# A minibinder against a phage tail assembly protein

The starting design is a helical minibinder of 90 residues that lays its third and fourth helices against a phage tail assembly protein from Rhodospirillales.

Target sequence: MAFKLATERRFKTKILIRMPNEKGTHSQIDFFAIFKSLKVSDINALRAAGEDLELLKQVFVGFENVENEDGSPAEFTEEARDRLLDEPLVLAALSQAYLAEAINGTGRQKN

Starting binder sequence: SKSMKEEAEEIKNDLQEAYEKKKQGKPDEEQEKKIEEKLKKFVEKYKNIKNEEVKKYLDFVKLLYENGFFGFLFLRIQALQVVIILLEAQ

Predicted complex (target, then binder):
């Protein structure tokens, strides 16, 4: 199979978050994040500039199993994306999932 | 002696100061290097913590500095904020 130019590559990853709750236990939250690949030049520019939040805004392009307050399925919009990234636990989980995948693709085989 | 939460808060505050300088276009690389050494010592000090959720976020910080993401100050800040939240919930 030939590599297709101009095709945006995406991957889906399950995001699992345990949050402390009012009962002194933990609530478990899961959803699926859809990430896209960036060009190496774009990654290097963001990495050199230390633009870690901007990196996540660019690569986080969809989700599944996310609900509005009324229980209806949430639509992925820039507003919904940014609201999720404003949650420390969500941001950390998304960042870990994306960067671990990127590192596994770039450095692990050499060692 | 300082608690783990107090140590995490101190490093987070140092990171926030450095992050604000970077946002203003005036990064202080020497300050960032000093903070990174404090962060590495903190992660090493608590590497065997029994709280698995806290360990997860310490491991995330370690992933950042072991893999060349030295300028990702915001992610370090947020990871430490999560650690602080988790320690308060104990």
């Amino acid at each position: 199979m030939a590599f297709k130019l101009a095709t945006e590559r995406r991957f889906k990853t399950k995001i699992l978050i345990r949050m402390p709750n009012e009962k002194g236990t933990h609530s478990q939250i899961d959803f699926f994040a859809i990430f896209k690949s960036l060009k190496v030049s774009d990654i290097n520019a963001l990495r050199a500039a230390g633009e870690d939040l901007e990196l996540l805004k660019q690569v986080f392009v969809g989700f599944e199993n996310v609900e509005n307050e009324d229980g209806s399925p949430a639509e992925f919009t820039e507003e919904a994306r940014d609201r999720l990234l404003d949650e420390p636990l969500v941001l950390a989980a998304l960042s870990q999932a994306y960067l671990a995948e990127a590192i596994n693709g770039t450095g692990r085989q050499k060692n | 002696s300082k608690s783990m939460k107090e140590e995490a808060e101190e490093i987070k505050n140092d990171l926030q100061e450095a992050y604000e300088k970077k946002k203003q276009g005036k990064p202080d690389e020497e300050q960032e290097k000093k903070i990174e050494e404090k962060l590495k010592k903190f992660v090493e000090k608590y590497k065997n913590i029994k709280n698995e959720e806290v360990k997860k976020y310490l491991d995330f910080v370690k992933l950042l500095y072991e893999n060349g993401f030295f300028g990702f100050l915001f992610l370090r800040i947020q990871a430490l904020q999560v650690v602080i939240i988790l320690l308060e919930a104990q």

Binder helix 3 runs along the target helix bearing A92, Q96 and I103. The following loop reaches target R47 and G50, and helix 4 begins against target D52. All structures and changes in binding here come from computation, not experiment.

Each mutant is built on the template, the best design so far. Substitutions always name binder residues.

## Helix 3 and the adjoining loop

Problem. K56, in helix 3, hydrogen-bonds to the backbone of target L16, while Q78, in helix 4, rests against target L91. What does K56Q/Q78A do?

Solution. Predicted affinity rises, and this mutant becomes the template. Q56 touches and hydrogen-bonds to target Q96, and A78 still meets L91, though binder G68 loses a backbone bond to target R47. Pairing two amides may help, as may removing a polar group beside a leucine.

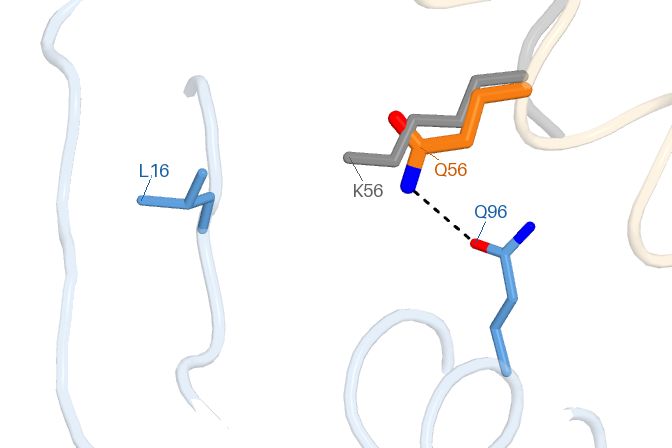
K56Q with target L16 and Q96; in close-ups the old side chain is gray, the new one orange and the target's residues blue. The close-ups each come from a single predicted structure, whose polar contacts are dashed; the discussion ignores those that don't recur across predictions.

Problem. The loop residue F72 lies against target R47, G50, D52 and L55. How does F72H compare?

Solution. It is predicted to bind more weakly. H72 hydrogen-bonds to the G50 backbone and touches D52, but leaves R47 and L55. The polar bond apparently cannot repay the lost packing.

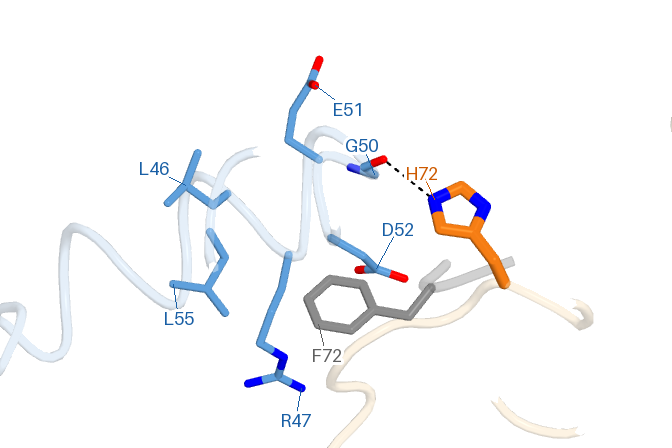
F72H with target R47, G50, D52 and L55.

Problem. N67, in helix 3, touches target I103 and bonds through its backbone to target R47. Loop residue F69 contacts target R47, L99 and I103, near F72's site. What follows from N67S/F69W/F72I?

Solution. The modelled interface deteriorates and the binder shifts. W69 adds target I43, but S67 only grazes R47, and I72 keeps just D52. The extra reach of tryptophan seems insufficient to offset these losses.

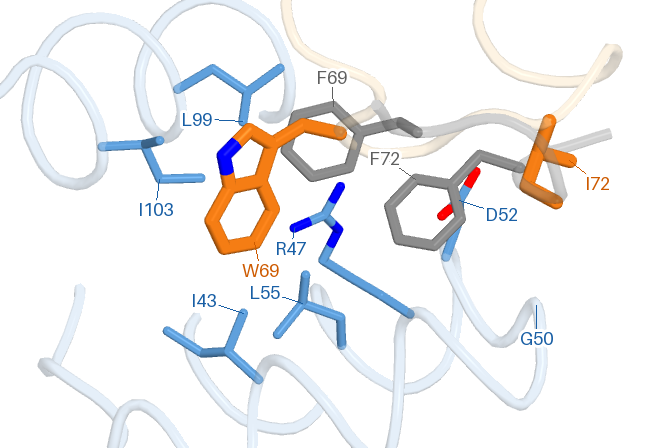
F69W and F72I with target I43, R47, D52, L99 and I103.

Problem. Q56 bonds to target Q96, F72 covers the patch around target G50, and I85, in helix 4, touches target P20. What about Q56N/F72I/I85W?

Solution. This is expected to be a much weaker binder, and it cannot be placed reliably on the target. No contacts are available to show which substitution is responsible.

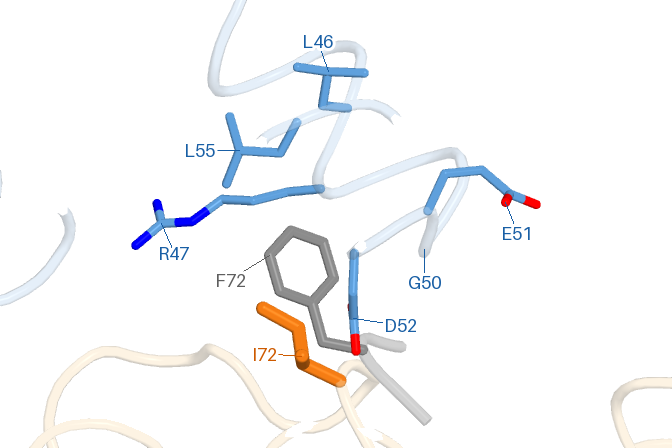
F72I with target L46, R47, G50, D52 and L55.

## The start of helix 4 and its surroundings

Problem. E53, in helix 3, forms a salt bridge with target R18 and a hydrogen bond with target H26. F74 and L75 open helix 4 with backbone bonds to target D52; F74 touches target L53 and L91, and L75 touches D52, L91 and S95. What does E53D/F74L/L75F do?

Solution. Predicted affinity rises sharply, making this the template. D53 keeps the salt bridge without the H26 bond, and L74 keeps its predecessor's contacts. F75 leaves L91 but reaches target L56 and L99, and binder F72 gains target L46. The larger ring may fill a hydrophobic space between target helices, although no mutant isolates it.

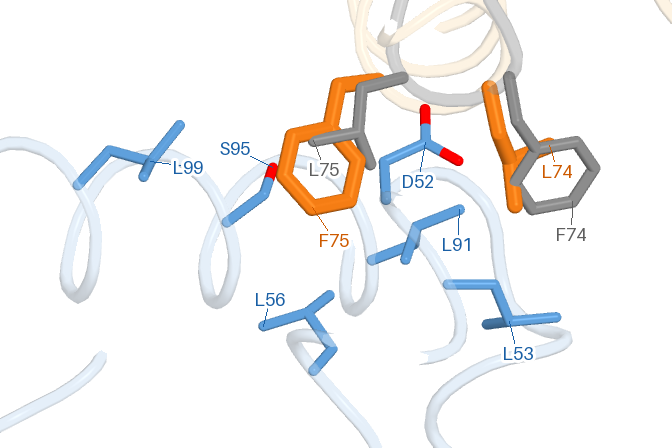
L75F and F74L with target D52, L53, L56, L91, S95 and L99.

Problem. L63, in helix 3, meets target I103, F72 spans target L46 to L55, and A79, in helix 4, brushes target A92. How does L63F/F72I/A79R fare?

Solution. It is predicted to bind far more weakly, with no dependable placement. Lost loop packing or crowding by either larger residue could be responsible.

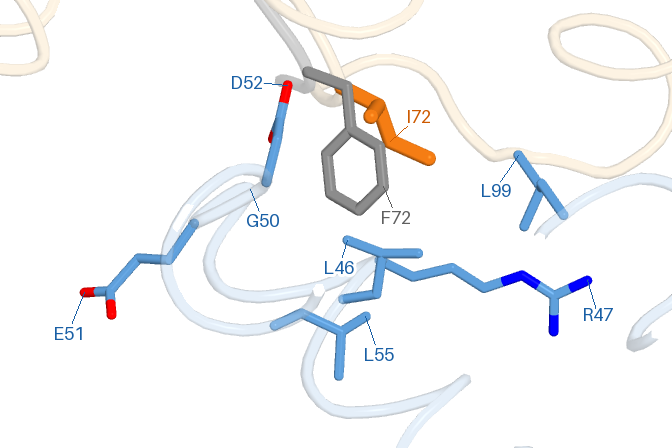
F72I with target L46, R47, G50 and L55.

Problem. F60, in helix 3, lies across target S95, Q96 and L99. What is the effect of F60V?

Solution. Predicted affinity falls. V60 retains only Q96, although binder L64 picks up L99. Valine is probably too short to cover this stretch of helix.

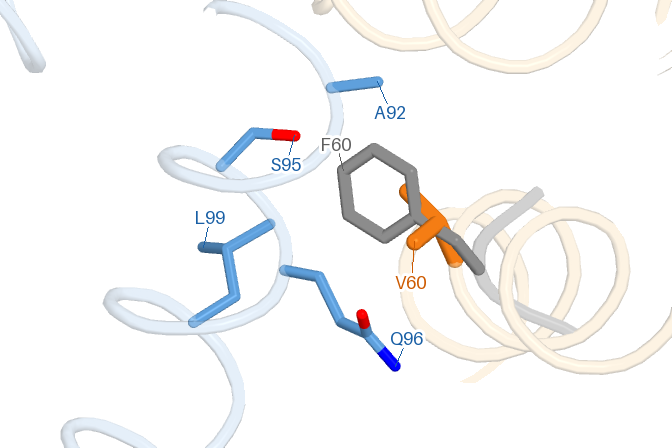
F60V with target A92, S95, Q96 and L99.

Problem. N67 contacts target R47 and I103, and F72 sits between target R47 and D52. What happens with N67D/F72R?

Solution. The modelled interface deteriorates badly, and no trustworthy arrangement emerges. Each new charge has an opposite charge nearby, but may be costly to bury beside nonpolar side chains.

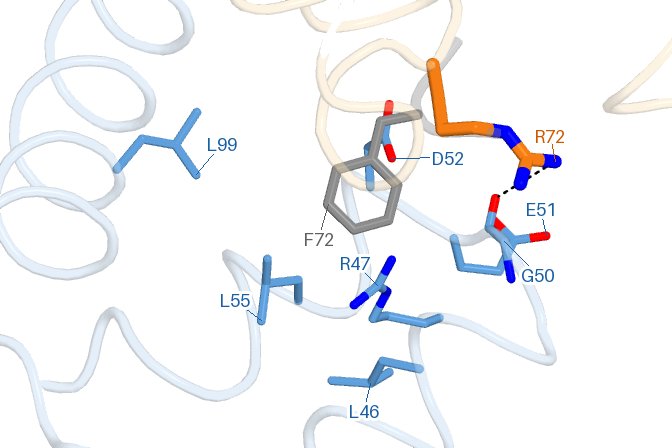
F72R with target R47, E51, D52 and L55.

Problem. L74 touches target L53 and L91, and its backbone bonds to target D52. How does L74W compare?

Solution. A weaker binder is expected. W74 keeps the same partners, so its own contacts do not explain the result. Its bulk may disturb the fit elsewhere, since binder K22, F72 and I85 lose target G50, L46 and P20, respectively.

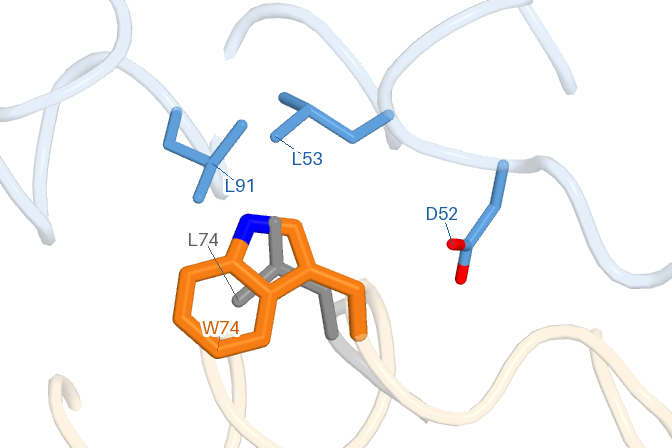
L74W with target D52, L53 and L91.

## The loop and its flanking helices

Problem. F72 nestles among target L46, R47 and L55, while I85 leans on target P20. What does F72Y/I85L do?

Solution. Predicted affinity falls steeply, and the binder's position becomes uncertain. There may be no room for tyrosine's hydroxyl, but I85L could also contribute.

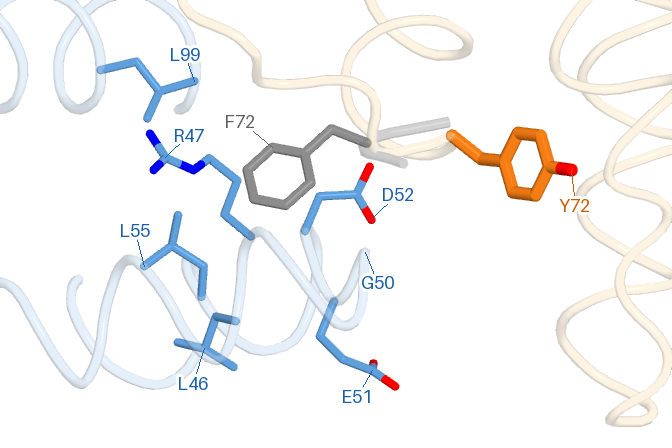
F72Y laid onto the template's pose, with target L46, R47, L55 and L99.

Problem. G71, in the loop, lightly touches target G50, as A79 does target A92. What follows from G71A/A79K?

Solution. The mutant is predicted to bind much more weakly and has no reliable pose. The turn may need glycine's flexibility, or lysine may crowd A92. The similar result of the mutant containing A79R fits the second idea without proving it.

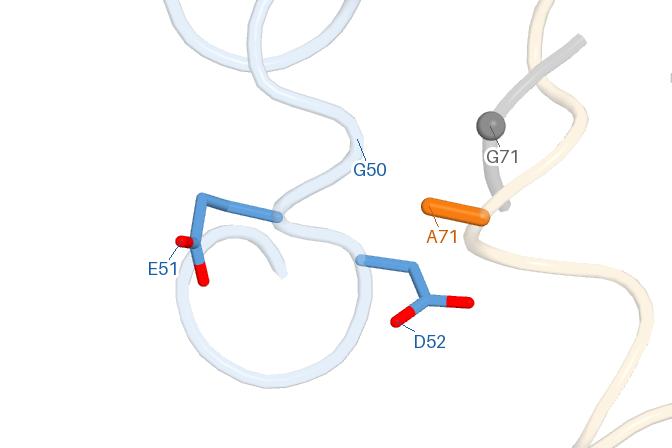
G71A laid onto the template's pose, with target G50, E51 and D52.

Problem. A89, at the end of helix 4, touches target P20. What about A89Q?

Solution. Predicted affinity is essentially unchanged, and the template stays. Q89 keeps P20 and adds target H26, while binder Q56 loses a backbone bond to target Q96. Extra contact at this edge seems to be worth little.

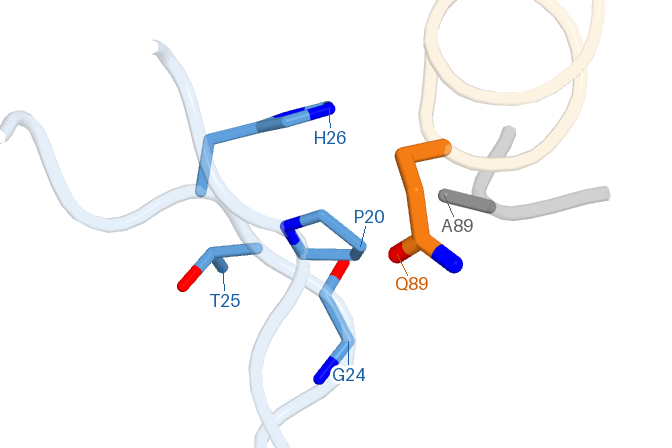
A89Q with target P20, G24, T25 and H26.

Problem. F72 contacts target L46, R47, G50, D52 and L55. How does F72M fare?

Solution. It is expected to be a far weaker binder. M72 loses L46 and G50, and binder N67 loses its backbone bond to R47. A flexible hydrophobic chain apparently cannot replace the broad, rigid ring.

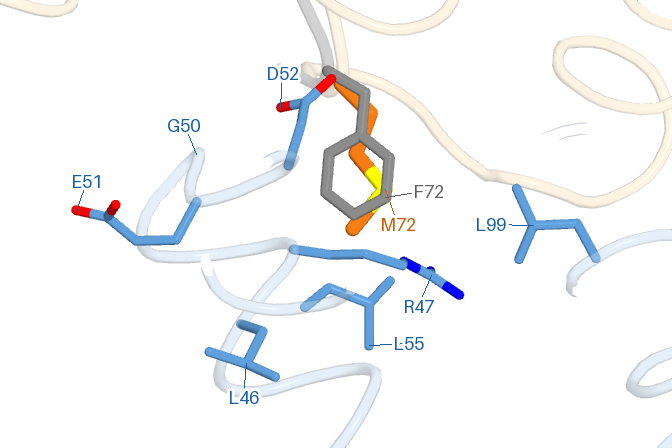
F72M with target L46, R47, G50, D52 and L55.

Problem. F60 covers target S95, Q96 and L99, and F72 covers the patch around target G50. What does F60Y/F72S do?

Solution. The modelled interface deteriorates greatly. Y60 keeps its packing and adds hydrogen bonds to S95 and the Q96 backbone. S72, however, contacts only target D52, and binder L73 and L74 lose their backbone bonds to it. The vacated loop site is the likelier cause, though Y60 is not tested alone.

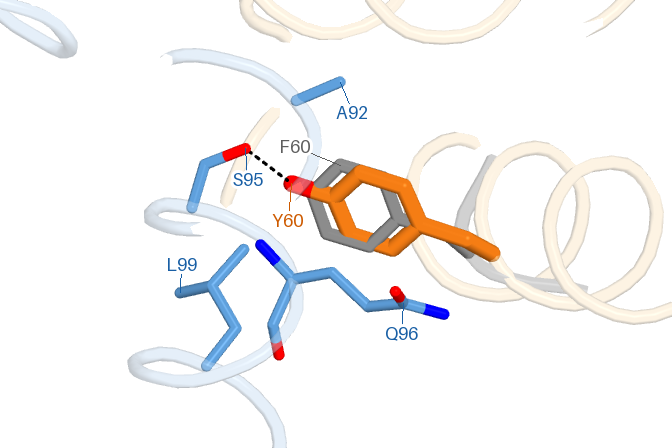
F60Y with target A92, S95, Q96 and L99.

Problem. F72 reaches from target L46 and G50 to L55. What does F72I do by itself?

Solution. Predicted affinity drops sharply. Like methionine, isoleucine keeps target R47, D52 and L55 but misses L46 and G50; binder N67 and F69 also lose contacts with R47. Shape evidently matters as well as hydrophobicity, and F72I may account for much of the loss in earlier mutants carrying it.

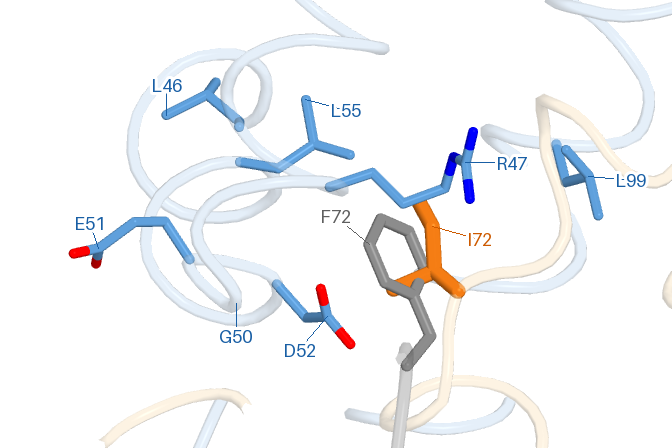
F72I with target L46, R47, G50, D52 and L55.

Problem. F60 rests on target S95, Q96 and L99, and V82, in helix 4, on target L89. How does F60K/V82I compare?

Solution. Much weaker binding is predicted, with no credible placement. Trading the ring for a charge beside L99 is a plausible cause, given F60V, but the effect of V82I is unknown.

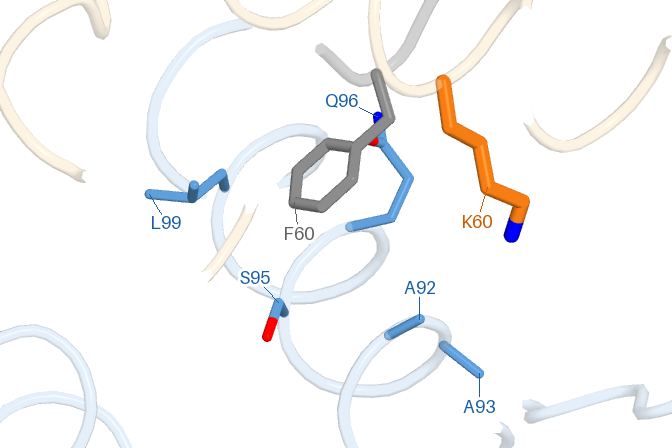
F60K with target A92, S95, Q96 and L99.

## The target's strands and the rim of the interface

Problem. L86, late in helix 4, makes only glancing contact with target H26. What is the effect of L86N?

Solution. The mutant is predicted to bind more tightly and becomes the template. N86 hydrogen-bonds to H26, while binder Y57, F72 and I85 gain target Q96, E51 and L89, respectively. An amide probably suits the polar histidine better than a poorly packed leucine does.

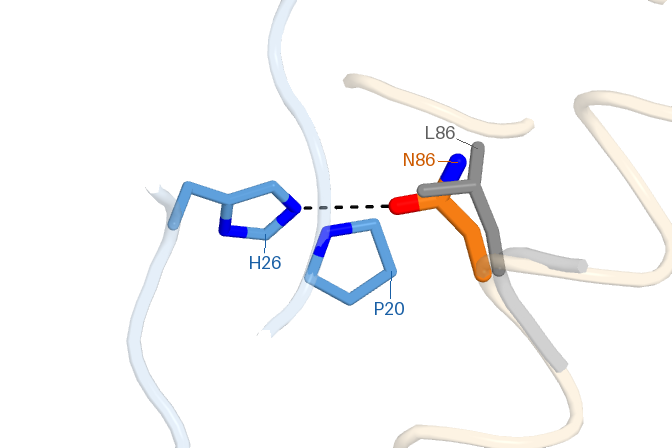
L86N with target P20 and H26.

Problem. K22, in helix 1, touches target G50 and bonds to its backbone. D53 forms a salt bridge with target R18 and, in this template, a hydrogen bond with target H26. What does K22P/D53E do?

Solution. Predicted affinity falls, so the template stays. P22 has no lasting target contact, and E53 keeps R18 but loses H26. Either loss could matter, and proline may also distort helix 1.

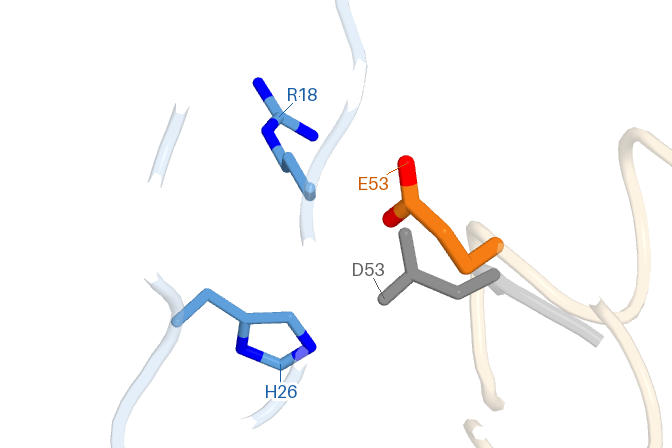
D53E with target R18 and H26.

## What the target favors

The best design carries E53D/K56Q/F74L/L75F/Q78A/L86N. Its interface is modelled with confidence, and it is predicted to bind much more tightly than the starting design.

Final binder sequence: SKSMKEEAEEIKNDLQEAYEKKKQGKPDEEQEKKIEEKLKKFVEKYKNIKNEDVKQYLDFVKLLYENGFFGFLLFRIAALQVVIINLEAQ

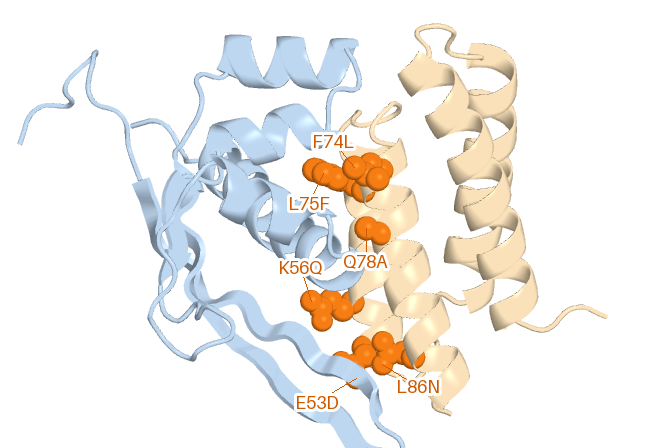
The whole final complex, with the target pale blue, the binder pale orange and side chains that differ from the start as orange spheres.

The predictions favor a hydrophobic core built around phenylalanines. Binder F72 has the clearest support, spreading across target L46, R47, G50 and L55. F60 covers target S95, Q96 and L99, F69 reaches target R47 and I103, and F75, introduced with other substitutions, meets target L56 and L99. Leucine is preferred to tryptophan at binder position 74, and the backbone of binder residues 73 to 75 bonds to target D52.

Around this core, the favored design has matched polar partners: binder D53 with target R18, Q56 with target Q96, K22 with the backbone of target G50, and N86 with target H26. Of these, only N86 is tested alone.

The predictions argue against replacing F72, even with another hydrophobic residue, and against shrinking F60 or adding bulk at position 74. With less certainty, they also disfavor long cationic side chains at binder position 79 and new charges in the core.